Q: The target is a periplasmic or secreted lipoprotein, or possibly one domain of it: MPTLYKLVCDEISSKGFEYLKNGKGSHEKWCNKETGKMLLVPHNLKSRHTANGILKDAGIPKKF

The starting binder is a nanobody, numbered sequentially along its chain: QLQLVESGGGLVQPGGSLRLSCEASGFIFSDADLYWYRQAPGKQRELVAFILDDGTTNYADSVKGRFTISRDNAKNTVYLQMNSLRPEDTAIYYCAKGDQVGYGYENYWGKGTPVTVSS

A model of the two together, with the target as the first chain:
Amino acid sequence: MPTLYKLVCDEISSKGFEYLKNGKGSHEKWCNKETGKMLLVPHNLKSRHTANGILKDAGIPKKF
Amino acid sequence: QLQLVESGGGLVQPGGSLRLSCEASGFIFSDADLYWYRQAPGKQRELVAFILDDGTTNYADSVKGRFTISRDNAKNTVYLQMNSLRPEDTAIYYCAKGDQVGYGYENYWGKGTPVTVSS
């Protein structure tokens, strides 16, 4: 079964976001290099609320 | 009082060079990611390049090999060196700083500096 982390990463990848680097506080920085938009994704993503928040900020409808 | 002030724009012939500067104040510059965007008349604002706090850079495909972004943290300034300029580089160039909002970022924009590449 895929983790929430993997599911979220697959979703934001479909919108052109790519892993860029590790950020602060056990977070990863992801970037859409065409637009310059940035997202913060927790390494240990366990909350559906957090997952949906990331999708919202990526322009993706709620899925979890 | 966050401020971003661009300078260095002007009129230049095709094949020429310009160096844009963006002097920043009101935030910890060394912690910030800095961006150059541009907007030609009647077009959407588009990313040109960015430079992260750690020096990592990214360039739009249309400017790779011709433009170089750099930063001088001692001067709170980000630069865009533009070489081999083409008429399609004509635009207002904007400096931007990203602010974290939720799980994303929103930009604070400078007022822009115009660049015209024309015979």

A: All structures and binding changes here are computed predictions, not observations.

Q: The first design makes Y35H in CDR1, plus Y103E and Y105L in CDR3. Y35 rests on target G36 and M38, and Y105 on target M38 and L40. Y103 lies against target T50, G53 and I54, its backbone hydrogen-bonding to L40 and D57. Hypothetically, would these mutations make binding worse or better?

A: Worse, by prediction, so the starting design stays. No reliable pose emerges. Replacing these aromatic rings may leave the target's hydrophobic surface poorly covered, but no single mutation can be blamed.

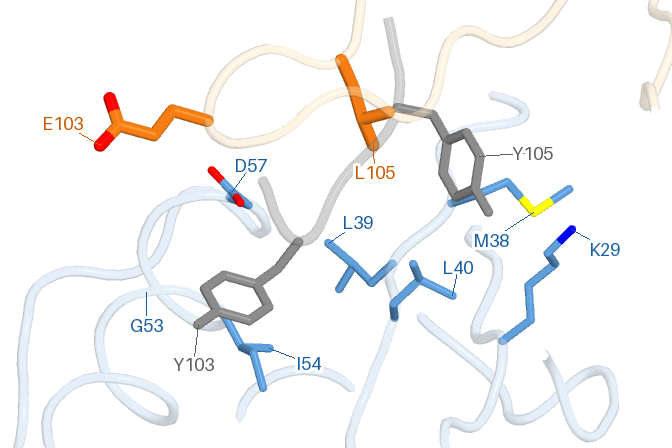
Y103E and Y105L overlaid on the earlier pose near target M38, L40 and I54, with old side chains gray, new ones orange and target residues blue. These views use one predicted model apiece and draw its polar contacts as dashes; the text counts only contacts that most of the models share.

Q: In CDR2, L52 leans on target L20 and K21. Would L52V tighten or loosen the grip?

A: Tighten it, the prediction says, and L52V is carried forward. Valine only grazes target L20, K21 and M38, while binder F50 gains contact with target G36. The smaller side chain may let its neighbors settle closer.

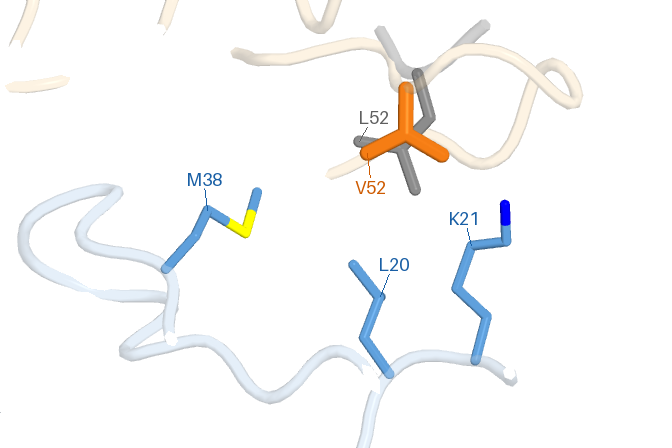
L52V beside target L20, K21 and M38.

Q: Next come D33N in CDR1, D53E in CDR2 and Y105F. D33 forms a salt bridge with target K29, D53 does so with target K21, and Y105 covers target M38 and L40. Would you expect these to loosen the hold?

A: No, the predicted hold tightens, and all three are kept. N33 hydrogen-bonds to target K29 and touches M38, E53 bridges to both lysines, and F105 keeps the tyrosine's contacts. Binder V52 now rests on target L20 and M38, and binder T56 on L20. Glutamate's longer reach plausibly helps, though its effect is not isolated.

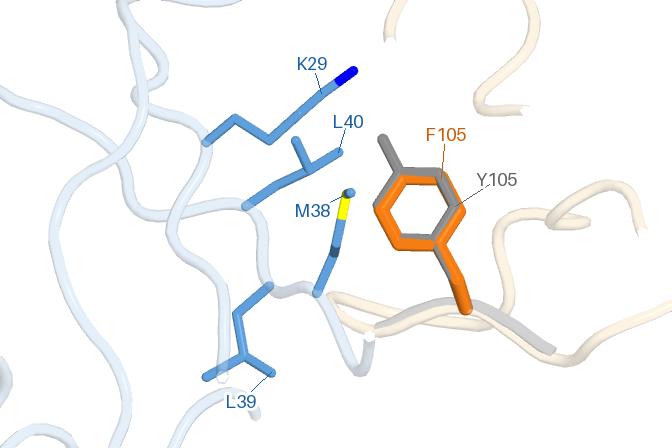
Y105F beside target M38 and L40.

Q: Consider G55D in CDR2, with D99V and V101T in CDR3. G55 and D99 have no lasting target contact, and V101 only brushes target D57. Where does this variant land relative to the running best?

A: Above it in the predictions, so it becomes the running best. The new residues engage the target no more than the old ones. Elsewhere, binder E53 settles against target K21 and binder V52 eases off target L20. The contacts don't clearly explain the gain.

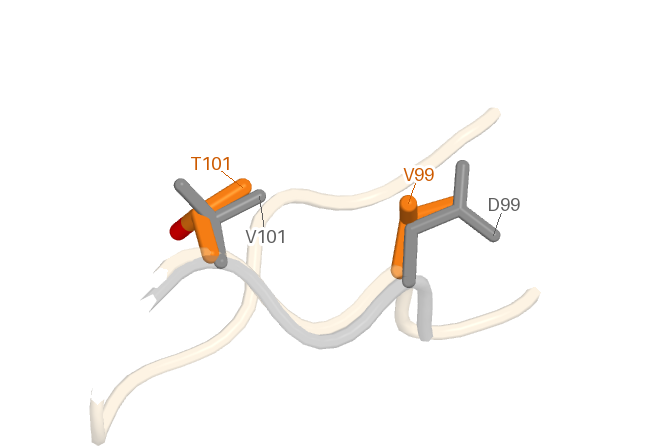
V101T and D99V, with no target residue near enough to draw.

Q: Now take N33E with CDR2's V52Q and T56E. N33 touches target K29 and M38, V52 touches target M38, and T56 touches target L20. How does this variant bind compared with the running best?

A: It is predicted to bind far more weakly. E33 forms a salt bridge with target K29, and Q52 meets target L20 and hydrogen-bonds to K21, but E56 disengages. Binder Y35, F50 and E53 lose their packing against target M38, L20 and K21, respectively. The new polar bonds apparently cannot repay that loss.

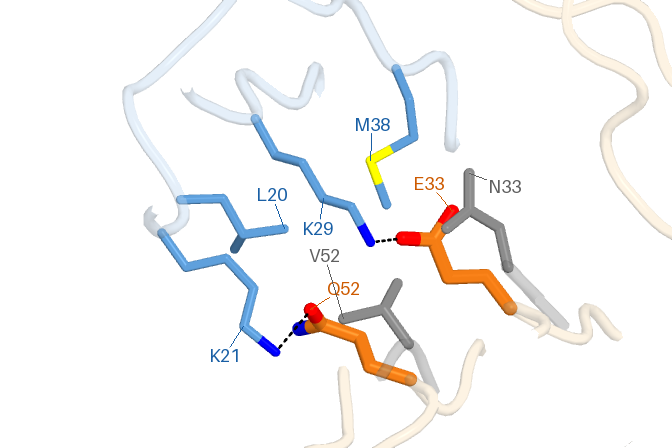
V52Q and N33E among target L20, K21, K29 and M38.

Q: Another design combines E53D, N58H in CDR2 and Q100R in CDR3. E53 pairs with target K21 and K29, N58 rests on target K33, and Q100 skims target L40. Does binding go up, down or stay flat?

A: Down, as modelled. H58 adds a hydrogen bond to target K33's backbone, and R100 lies against target L40. D53 keeps its salt bridges but no longer packs against target K21, and binder D54 loses its bridge to that lysine. A poorer fit around K21 may outweigh the additions.

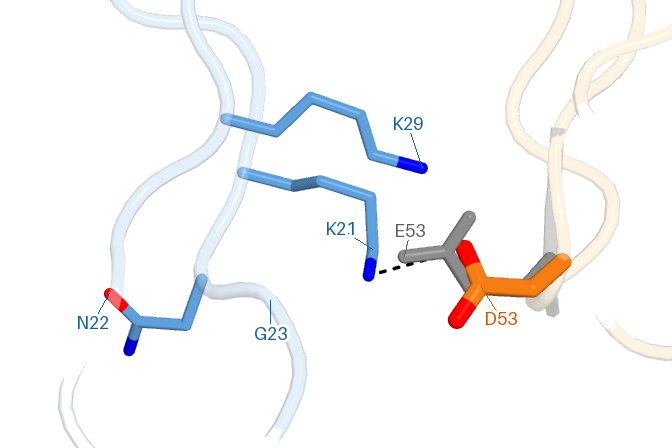
E53D beside target K21 and K29.

Q: Suppose E53D comes with T101V and N107L in CDR3. E53 holds those same lysines, T101 grazes target D57, and N107 has no stable contact. Hypothetically, is binding worse or better?

A: Worse, by prediction. D53 again keeps the salt bridges without the packing, while V101 and L107 add nothing. Since this design and the previous one share E53D, glutamate's extra carbon probably matters, although neither tests it alone.

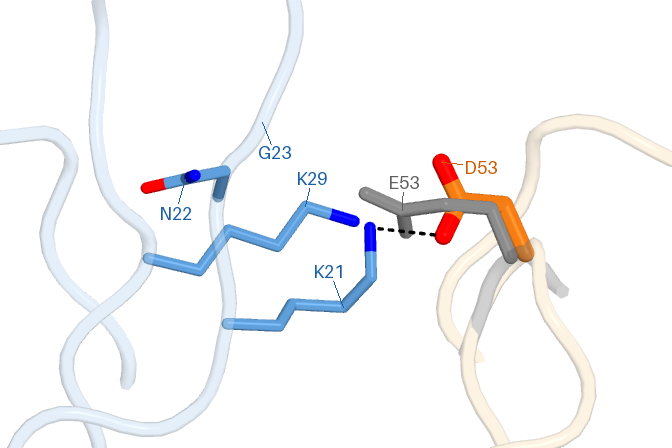
E53D with target K21, N22, G23 and K29.

Q: G104 in CDR3 hydrogen-bonds through its backbone to target D57. Would G104R tighten or loosen the grip?

A: Loosen it greatly, in the prediction. Arginine lies against target D57 and forms a salt bridge with it, and binder F105 gains a backbone bond to target M38, but the original backbone bond to D57 disappears. Glycine probably permits a close approach or loop shape that a large side chain prevents, even with a complementary charge.

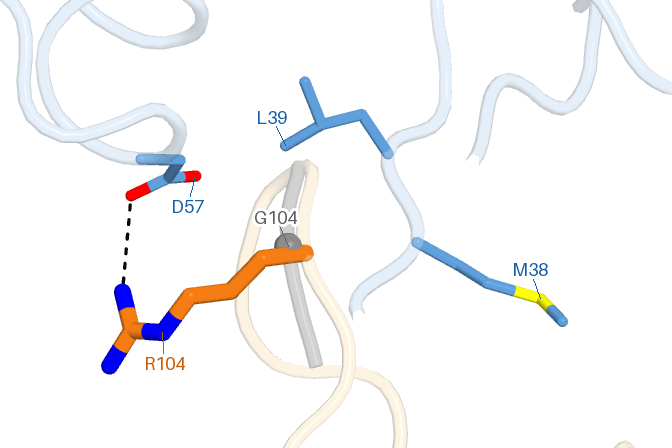
G104R near target M38, L39 and D57.

Q: Within CDR2, take F50W, V52Q and E53H. F50 sits on target L20, C31 and M38, V52 on target M38, and E53 pairs with target K21 and K29. Would you expect a looser hold?

A: Yes, the predicted hold is far looser. W50 shifts to target C31, K33 and G36, Q52 makes only glancing contact, and H53 touches target L20 and K21 without salt bridges. Binder N33 and Y37 lose hydrogen bonds, and binder Y35 leaves target M38. Extra bulk and lost charge may both contribute.

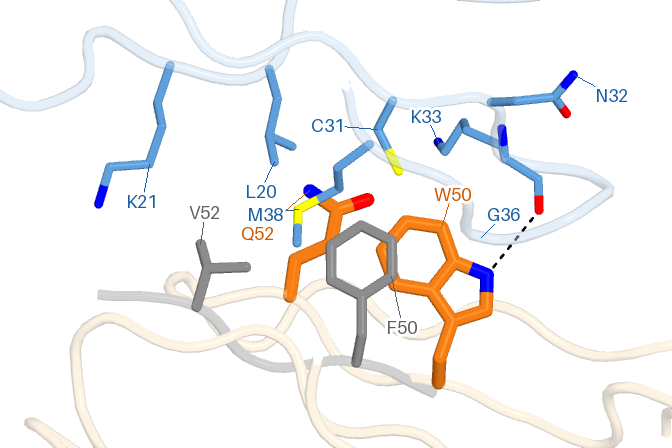
F50W and V52Q near target L20, C31, K33 and M38.

Q: Next are D31Y and Y35W in CDR1, with G102Y in CDR3. D31 forms a salt bridge with target K24, Y35 hydrogen-bonds to target G36's backbone and touches M38, and G102 brushes target D57. Where does this land relative to the running best?

A: Far below it, as computed, with no dependable pose. Crowding by the larger rings and loss of the salt bridge are possible causes.

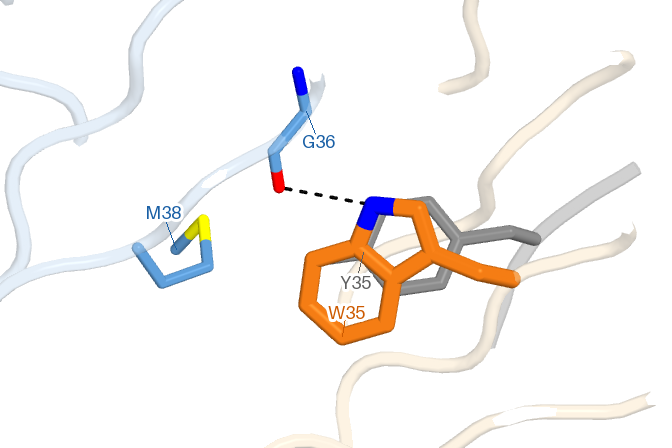
Y35W beside target G36 and M38.

Q: What about N33E, T56R and G102D? N33 contacts target K29 and M38, T56 rests on target L20, and G102 skims target D57. Describe the binding compared with the running best.

A: It is expected to be much weaker, and the binder's placement is uncertain. N33E also appeared in an earlier large drop, and D102 might repel target D57, but neither is established as the cause.

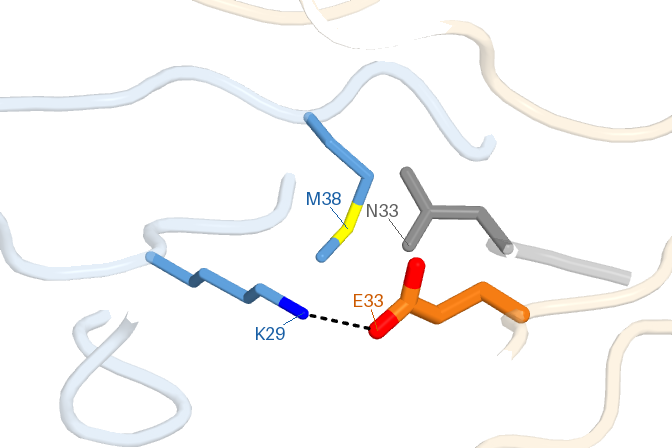
N33E beside target K29 and M38.

Q: Now consider F50I, E53M and N58D. F50 covers target L20, C31 and M38, E53 bridges target K21 and K29, and N58 touches target K33. Up, down or flat?

A: Sharply down, by prediction. The pose is too uncertain to give contacts. Methionine cannot form salt bridges, and isoleucine may cover the hydrophobic patch less well than a flat ring.

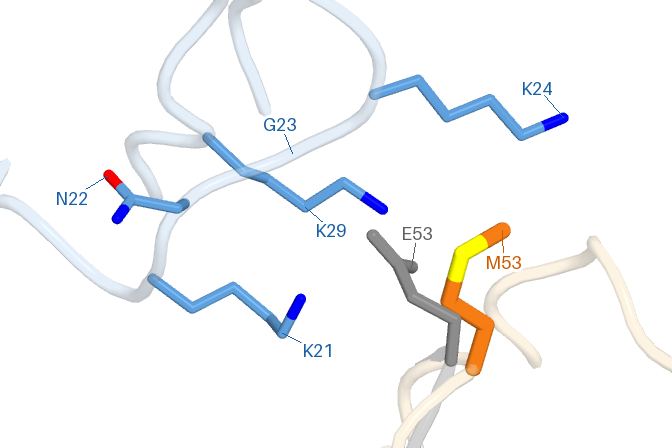
E53M overlaid on the earlier pose near target K21, K24 and K29.

Q: T101 only grazes target D57. Hypothetically, would T101K make binding worse or better?

A: Neither, as far as the prediction can tell, so T101 stays. Lysine also just brushes target D57, forming no salt bridge. This position seems too peripheral for the charge to matter much.

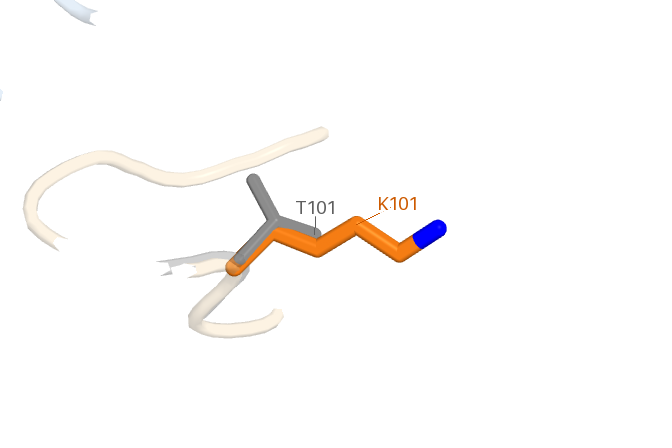
T101K, with no target residue close enough to show.

Q: Take N33W, E53W and T56Y. N33 hydrogen-bonds to target K29 and touches M38, E53 pairs with target K21 and K29, and T56 meets target L20. Would these tighten or loosen the grip?

A: Loosen it considerably, as modelled. All three rings reach target L20, with W33 also on target C31 and M38. However, binder F50 loses target L20 and M38, and the replaced residues' polar bonds to the lysines vanish. The new rings seem to compete for a patch that F50 already fills.

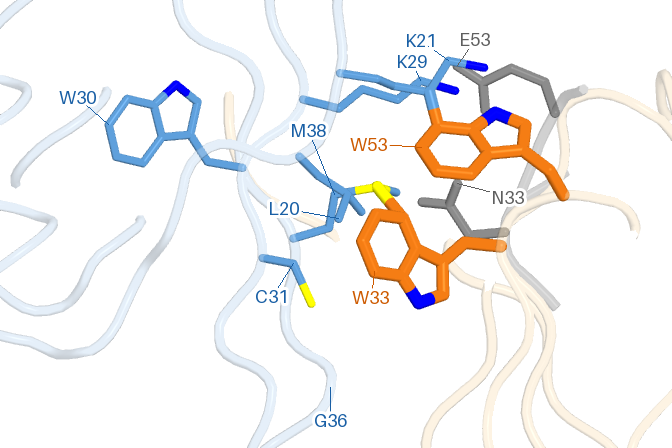
N33W and E53W among target L20, K21, K29, C31 and M38.

Q: Another design makes D31Q, Y103N and G104Y. D31 pairs with target K24, Y103 lies along target T50, G53 and I54, and the backbones of Y103 and G104 bond to target D57. Would you expect the hold to loosen?

A: Yes, it is predicted to loosen a great deal. Q31 disengages, and N103 keeps a backbone bond to target L40 but packs only against I54. Y104 touches target D57, yet the backbone bonds to that residue are gone. This echoes G104R, though the lost ring and salt bridge may also matter.

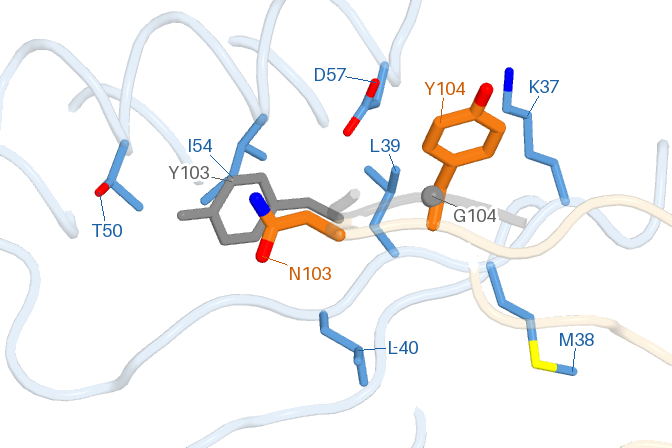
Y103N and G104Y near target L40, T50, I54 and D57.

Q: Consider N33W, F50V and Q100I. N33 meets target K29 and M38, F50 covers target L20, C31 and M38, and Q100 skims target L40. Where does this land relative to the running best?

A: Far below it in the predictions, without a trustworthy pose. Valine may be too small to replace the ring, and tryptophan may fit poorly at position 33, but the effects cannot be separated.

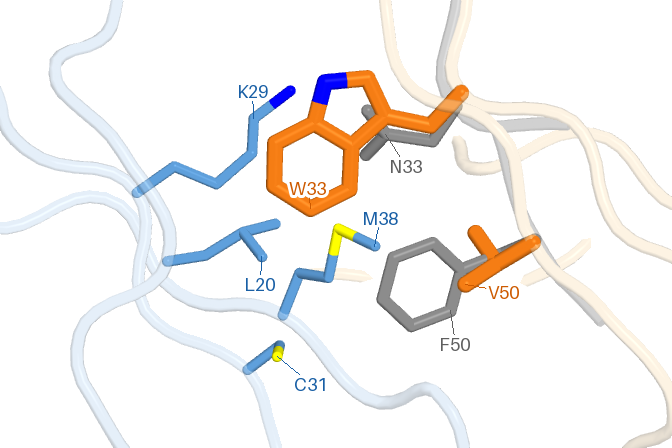
N33W and F50V overlaid on the earlier pose near target L20, K29, C31 and M38.

Q: Which design is best overall?

A: The fourth, which carries D33N, L52V, D53E, G55D, D99V, V101T and Y105F. It is predicted to bind far better than the start, with a confidently modelled interface. Its sequence is: QLQLVESGGGLVQPGGSLRLSCEASGFIFSDANLYWYRQAPGKQRELVAFIVEDDTTNYADSVKGRFTISRDNAKNTVYLQMNSLRPEDTAIYYCAKGVQTGYGFENYWGKGTPVTVSS

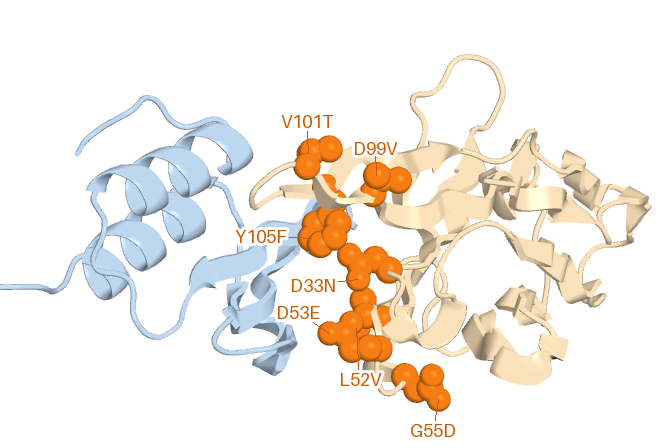
The whole final complex, with the target pale blue, the binder pale orange and side chains that differ from the start as orange spheres.

Q: What does this target want from a binder?

A: The predictions favor aromatic rings on its hydrophobic surfaces: binder F50 on target L20, C31 and M38, binder Y35 on target G36 and M38, binder F105 on target M38 and L40, and binder Y103 along the target helix at T50, G53 and I54. Beside them, a small hydrophobic valine suits binder position 52.

For the target's lysines, they favor binder D31 at K24, binder E53 at K21 and K29, binder D54 at K21, and neutral binder N33 at K29. They also favor glycine at binder position 104, with its backbone bonded to target D57.

They argue against bulk at position 104 and, less directly because the mutations came in groups, against replacing the central rings with larger or nonaromatic residues, crowding F50, and shortening or neutralizing E53. A new salt bridge appears to be a poor trade when it costs existing packing or backbone hydrogen bonds.